Biochemist: The site on this YebG family protein is largely a patch of aliphatic and aromatic side chains, with some polar groups among them. How does a binder cover such a surface in place of water?

The target is: MAIETLYRSTRDPKTLFMEKNLADQHDKMLELAERLTDLIGDAVPALTEDHCEEVAIYLAKHRDIFARAFRNQLKALDELTPSSETPEA

The starting minibinder, of 88 residues, is: SNSSKILILYAIGVAAMLDALFYIDEYEDNGGSLSKDALDGLKNAKKILRYAYDQLKKKAKKDDELVRKFLETIERFMDSAEDVIRNN

Folding the sequences together gives this model.
Amino acid sequence: MAIETLYRSTRDPKTLFMEKNLADQHDKMLELAERLTDLIGDAVPALTEDHCEEVAIYLAKHRDIFARAFRNQLKALDELTPSSETPEA
Amino acid sequence: SNSSKILILYAIGVAAMLDALFYIDEYEDNGGSLSKDALDGLKNAKKILRYAYDQLKKKAKKDDELVRKFLETIERFMDSAEDVIRNN
Repeated sequence: MAIETLYRSTRDPKTLFMEKNLADQHDKMLELAERLTDLIGDAVPALTEDHCEEVAIYLAKHRDIFARAFRNQLKALDELTPSSETPEA
Repeated sequence: SNSSKILILYAIGVAAMLDALFYIDEYEDNGGSLSKDALDGLKNAKKILRYAYDQLKKKAKKDDELVRKFLETIERFMDSAEDVIRNN
């Protein structure tokens, strides 16, 4: 049996990655989502706290797509799809 | 499901609101002016706001109070963006 090295996300300790940079990117995503939750709550009072968190996580998870869309590459938004490659009941 | 599509549209709308707010705040901080690149960015944010508005209006339940309030919020951001665009 080969030795495996796993990297634990600091901000999401239940999540393990095979590469350090993936764990680092996950932690950066969660940090961004935390900041976005506060900003969204202030800017969009129509959203509930739970919706602000869900939206913030979604934005942070797909931050590269949104950054491209805001640089006049609107077709980048076509890459936003619900994950369907692993169907869930 | 329709719920997942609605969440995505909320995310798109919120992202465009935050982007527009950045440029609107810069406009006010600079005494009523934006660089050409910032103005182009604000125009793009308004396009994305329009997209989210139109899609939510088509796809969401018509009697959903959260959707109605969110659409009103998009309208306020689009109006603010248009005022800044008109003055530049």

Structural biologist: All the structures and binding effects here are computed predictions, not measurements. The binder's first helix lies against target residues including Val55, Tyr58, Phe66 and Phe70. Its second helix reaches the target's Asn72 and Leu74, and its third meets the target's loop around Leu47. Each trial is compared with the running best, initially this design.

Biochemist: Is the binder's Asn44Ser/Thr73Leu variant an improvement?

Structural biologist: No, it's a predicted step backward. Asn44, in helix 2, hydrogen-bonds to the backbone of target Ala69 and Phe70, while Thr73, in helix 3, only grazes the target. The variant has no reliable placement, and neither substitution can be blamed alone.

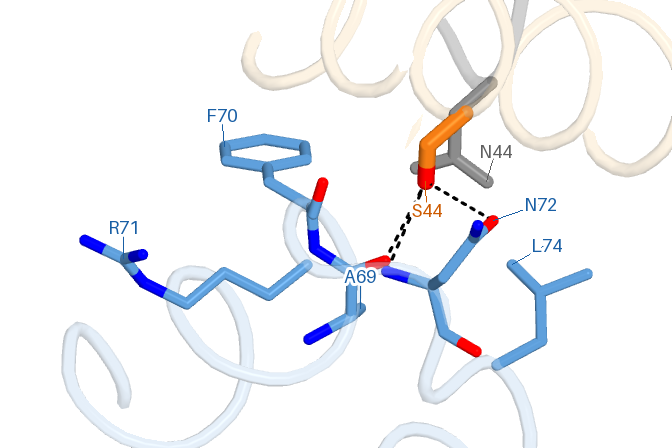
Asn44Ser near target Ala69, Phe70 and Asn72, with the old side chain gray, the new one orange and target residues blue. Dashes in these pictures mark polar contacts in a single prediction; only those that persist from model to model count as bonds in the text.

Biochemist: What does Ile12Phe do to the interaction?

Structural biologist: It loosens it, by prediction. Ile12, in helix 1, rests against target Phe66 and Leu80. Where the new ring would sit is uncertain, but although it is hydrophobic too, it may be too bulky and rigid for that space.

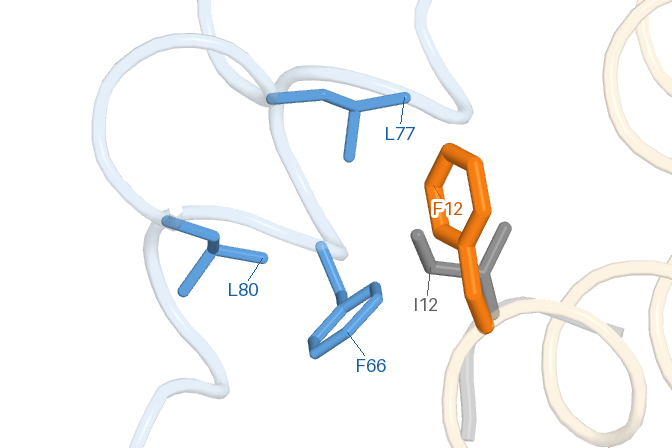
Ile12Phe with target Phe66, Leu77 and Leu80.

Biochemist: Up, down or flat: binding after Tyr10Arg/Leu66Val?

Structural biologist: Down, as modelled. Tyr10, in helix 1, brushes target Val55, and Leu66, in helix 3, meets target Ala46, Leu47 and His51. No dependable complex emerges. The added charge or valine's shorter reach could be responsible.

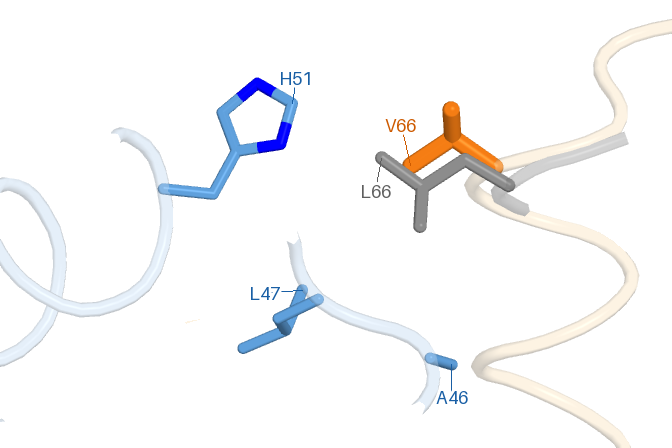
Leu66Val with target Ala46, Leu47 and His51.

Biochemist: Would Ala16Val/Met17Val be a step backward?

Structural biologist: Yes, predicted binding worsens. These helix 1 residues touch target Phe70 and Val44, respectively, and their replacements' contacts are unresolved. Valine branches close to the backbone, so adjacent valines might destabilize the helix.

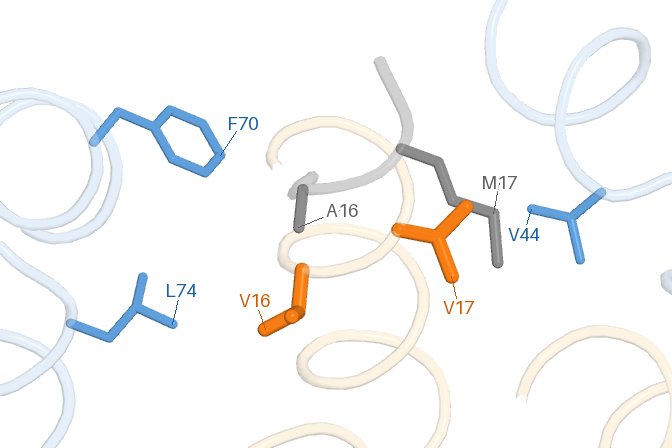
Ala16Val/Met17Val with target Val44, Phe70 and Leu74.

Biochemist: Does Ala11Met improve on the running best?

Structural biologist: No, it's a computed setback. The methyl group of Ala11 tucks against target Tyr58 and Leu59. The variant can't be placed with confidence, but I suspect helix 1 lies too close here to admit a larger side chain.

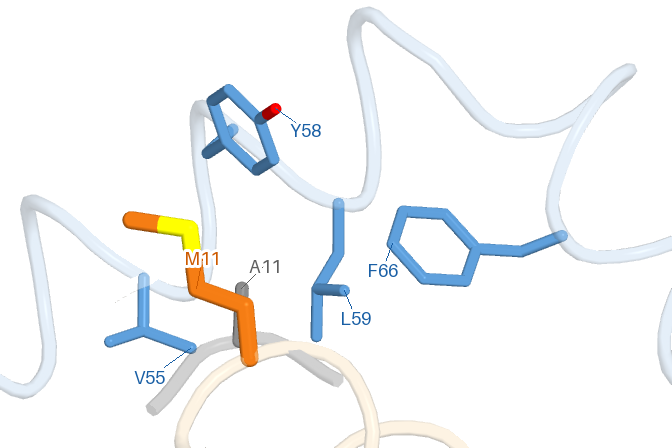
Ala11Met with target Val55, Tyr58, Leu59 and Phe66.

Biochemist: Tell me what Asn44Gln does to the interaction.

Structural biologist: It is expected to loosen it. Glutamine carries the same amide on a longer, more flexible chain, which may fit poorly where asparagine meets target Ala69, Phe70 and Asn72. Without a trustworthy bound structure, that remains an inference.

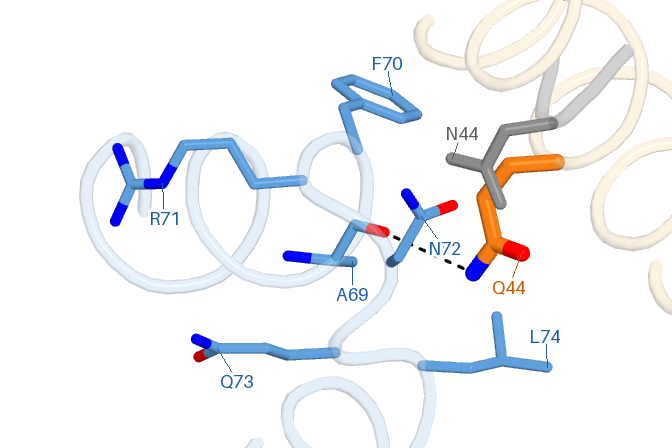
Asn44Gln with target Ala69, Phe70, Asn72 and Leu74.

Biochemist: Is binding up, down or flat after Asp19Thr/Phe70Pro?

Structural biologist: Down, in the prediction. Binder Asp19, in helix 1, leans on target Phe70, while the binder's own Phe70 covers target Val44 and Leu47. The new arrangement is unclear. Proline removes that aromatic cover and could disrupt helix 3, though its effect isn't separated from threonine's.

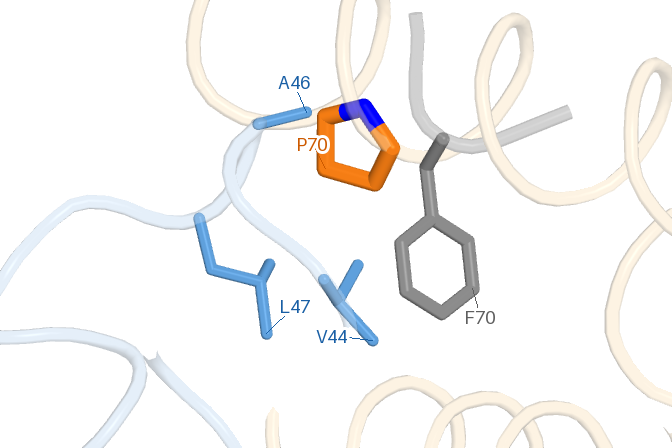
Binder Phe70Pro with target Val44, Ala46 and Leu47.

Biochemist: Would Leu18Met set the binder back?

Structural biologist: Yes, modelled binding worsens. Leu18, in helix 1, only skims target Leu36, Leu39, Ile40 and Ala43, and the variant settles into no convincing position. Such light contacts don't explain the loss.

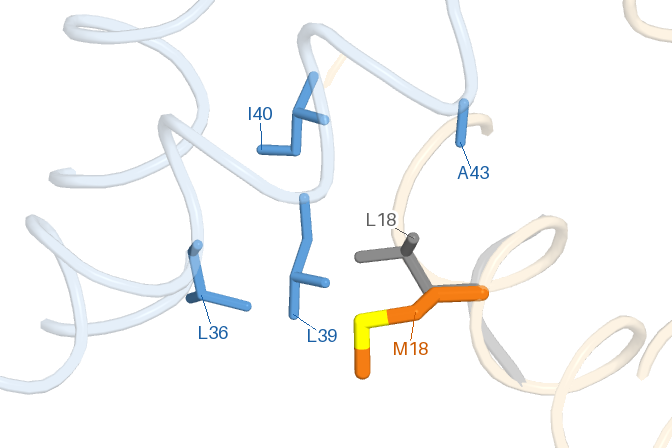
Leu18Met with target Leu36, Leu39, Ile40 and Ala43.

Biochemist: Is Asn44Leu an improvement over the running best?

Structural biologist: Yes, a predicted improvement, and it is carried forward. The hydrogen bonding to the target backbone disappears, but leucine keeps contact with target Asn72 and nestles against Phe70 and Leu74. Burying those nonpolar side chains probably pays more than hydrogen bonds that water could also supply.

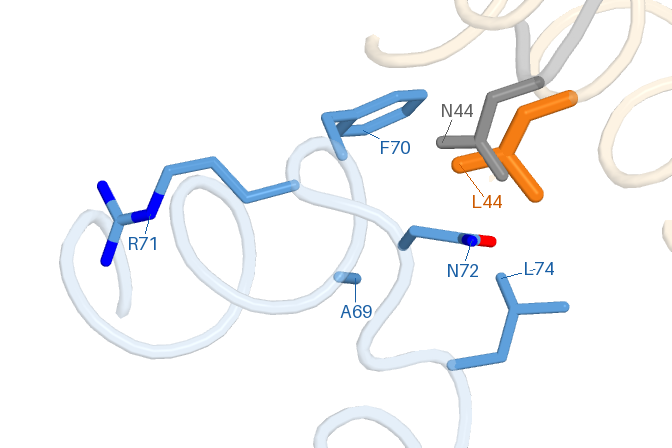
Asn44Leu with target Ala69, Phe70, Asn72 and Leu74.

Biochemist: What does Tyr10Phe/Leu66Glu do to the interaction?

Structural biologist: It tightens it greatly in the model, and both substitutions stay. Phe10, lacking the hydroxyl, lies against target Leu47 and His51. Glu66 still touches both, trades target Ala46 for Thr48, and hydrogen-bonds to His51 and to the backbone and side chain of Thr48. Binder Leu7 loses target Val55. The carboxylate plausibly satisfies donors that leucine cannot, but the gain belongs to the pair.

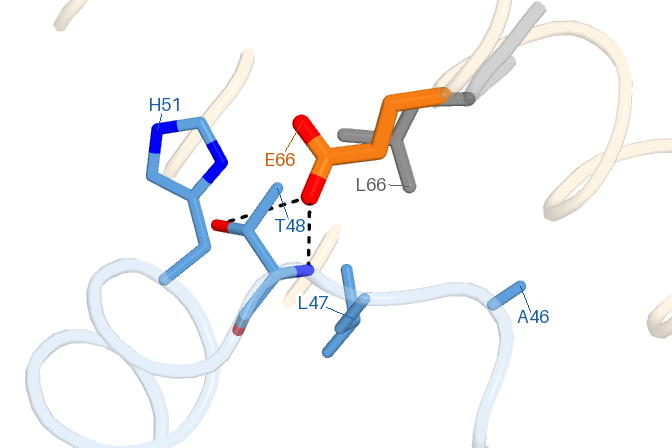
Leu66Glu with target Ala46, Leu47, Thr48 and His51.

Biochemist: Up, down or flat after Ala11Ile/Asp19Lys?

Structural biologist: Predicted binding is far down, with no credible complex. Isoleucine may crowd target Tyr58 and Leu59 where alanine fits, consistent with the methionine trial. Lysine also reverses the charge beside target Phe70, so either could contribute.

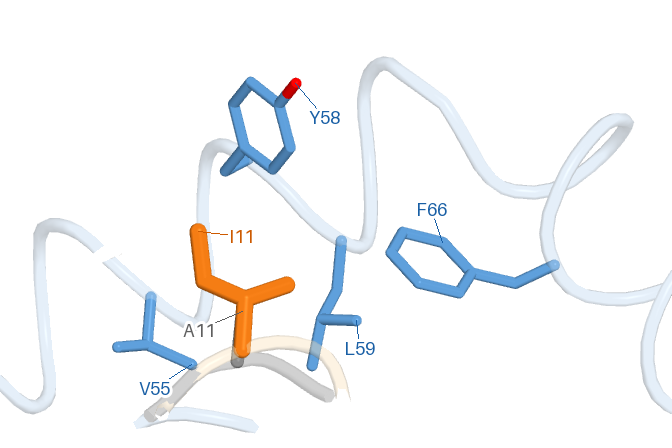
Ala11Ile with target Val55, Tyr58, Leu59 and Phe66.

Biochemist: Would Asn2Met/Lys69Arg be a step backward?

Structural biologist: No, a computed step forward, giving a new running best. Asn2, in the binder's opening loop, has no stable contact, whereas Met2 reaches target His51 and Glu54. Arg69, in helix 3, touches target Ala46 as lysine does. Binder Leu7 gains target Val55 and Tyr58, while Phe10 loses target His51 and Glu66 sits less closely against target Thr48. Methionine's added surface may help, though it isn't tested alone.

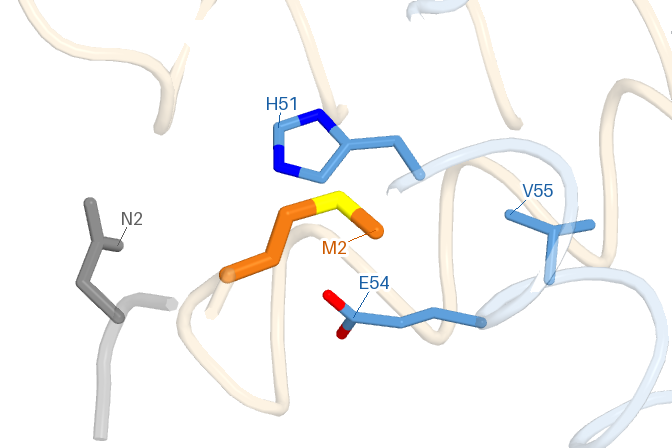
Asn2Met with target His51, Glu54 and Val55.

Biochemist: Is Leu7Phe/Met17Ile an improvement?

Structural biologist: No, it's predicted to be on par, and isn't kept. Phe7 retains leucine's partners, target Glu54, Val55 and Tyr58, and Ile17 retains target Val44. Binder Leu18 picks up target Leu39, but binder Met2, Ile8 and Ala11 lose some contact. Both positions seem to tolerate some change in hydrophobic shape.

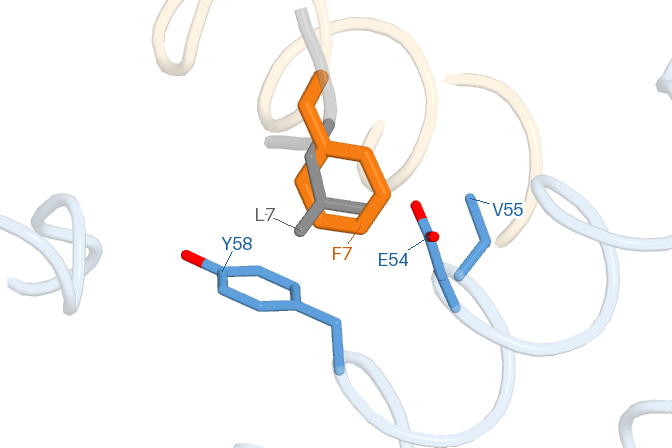
Leu7Phe with target Glu54, Val55 and Tyr58.

Biochemist: Say what Asp63Asn does to the interaction.

Structural biologist: Nothing notable; the modelled interaction holds. Neither side chain in this binder loop steadily touches the target, which probably explains why removing the charge matters little. Asp63 stays.

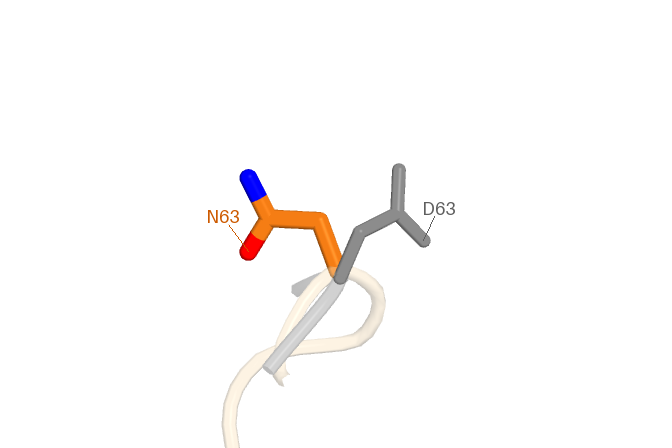
Asp63Asn, with no target residue near enough to draw.

Biochemist: Binding after Leu7Glu/Lys47Ile: up, down or flat?

Structural biologist: Sharply down, by prediction. Leu7 lies against target Glu54, Val55 and Tyr58, while Lys47, in helix 2, just brushes target Leu74. The variant's placement is uncertain, but a carboxylate at position 7 could repel Glu54 and be costly to bury. A contribution from Ile47 can't be excluded.

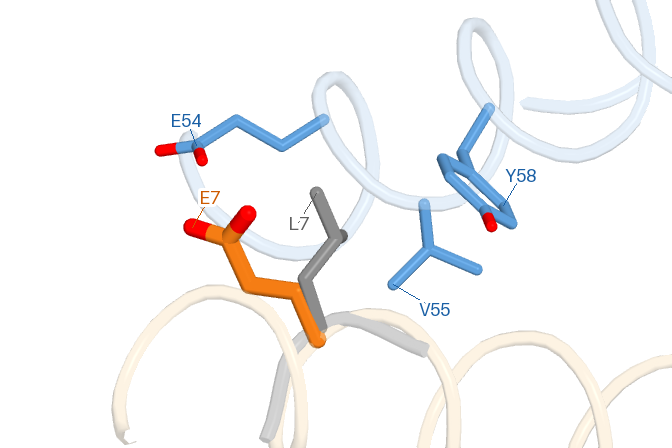
Leu7Glu with target Glu54, Val55 and Tyr58.

Biochemist: Would Leu21Val/Leu44Asp be a step backward?

Structural biologist: Yes, computed binding worsens greatly. Leu44 covers target Phe70, Asn72 and Leu74, but aspartate hardly reaches Phe70. In helix 1, Val21 loses leucine's faint contact with target Ala43. The lost hydrophobic cover at position 44 seems the likelier cause.

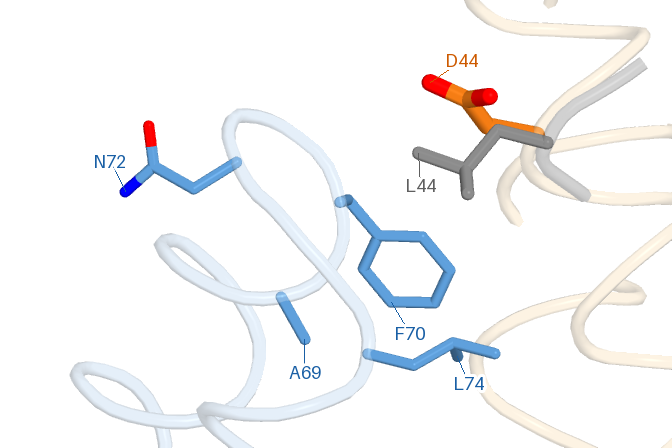
Leu44Asp with target Ala69, Phe70, Asn72 and Leu74.

Biochemist: Does Ala45Ser improve on the running best?

Structural biologist: No, predicted binding is about level, so alanine remains. Either residue, in helix 2, only grazes target Phe70, and the added hydroxyl apparently has little to gain or disturb.

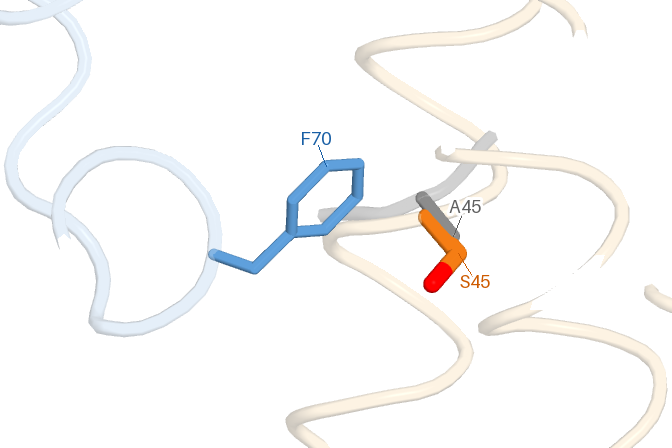
Ala45Ser with target Phe70.

Biochemist: What does Leu44Ser/Thr73Trp do to the interaction?

Structural biologist: It loosens it severely in the model. Ser44 hydrogen-bonds to target Asn72 but gives up leucine's contact with Phe70 and Leu74. Trp73 rests on target Pro45, whereas threonine skims target Val44 and Ala46. The new contacts apparently can't replace the leucine, although tryptophan may carry its own cost.

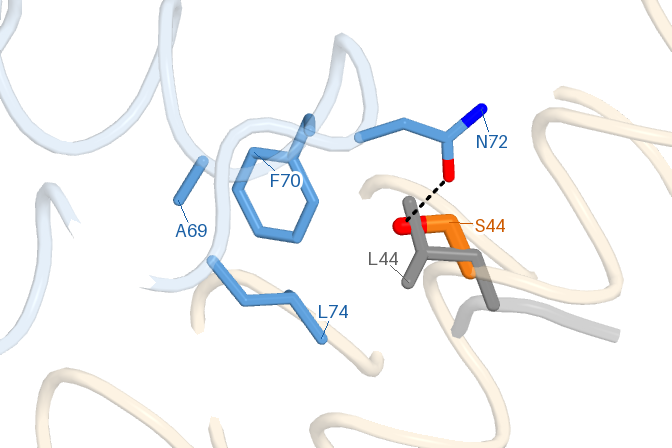
Leu44Ser with target Ala69, Phe70, Asn72 and Leu74.

Biochemist: Which design comes out best overall?

Structural biologist: The one carrying Asn2Met/Tyr10Phe/Asn44Leu/Leu66Glu/Lys69Arg. It is predicted to bind far better than the start, with a confidently modelled interface.

Its sequence is: SMSSKILILFAIGVAAMLDALFYIDEYEDNGGSLSKDALDGLKLAKKILRYAYDQLKKKAKKDDEEVRRFLETIERFMDSAEDVIRNN

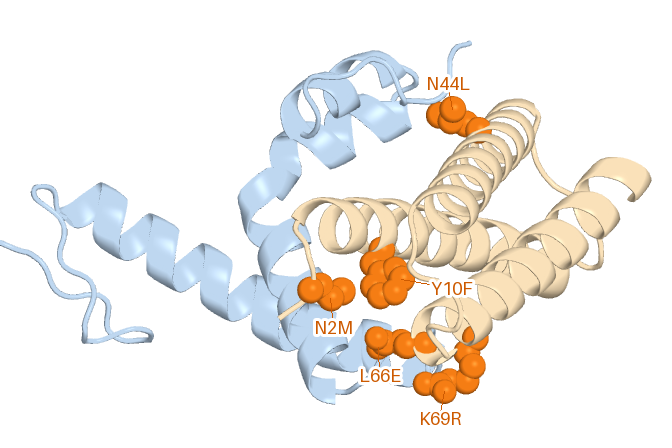
The final complex, with the target pale blue, the binder pale orange and side chains that differ from the start as orange spheres.

Biochemist: So what does this target want from a binder?

Structural biologist: The predictions favor a closely fitted nonpolar face on helix 1, built from Leu7, Ile8, Ala11, Ile12, Val14, Ala15, Ala16 and Met17. Position 11 does best small, position 12 prefers isoleucine to phenylalanine, and position 7 appears to need a hydrophobic side chain. On helix 2, they favor leucine at 44, which joins Ile48 over target Phe70 and Leu74.

On helix 3, binder Phe70 covers target Val44 and Leu47, and Glu66 offers hydrogen-bond acceptors to target Thr48 and His51. That glutamate is supported only together with Phe10, just as Met2 is only together with Arg69.

The predictions argue against extra bulk at binder positions 11 and 12, methionine at 18, and polar residues at 44. Less certainly, since the substitutions come paired, they also disfavor a negative charge at 7, valines at 16 and 17, and proline within helix 3.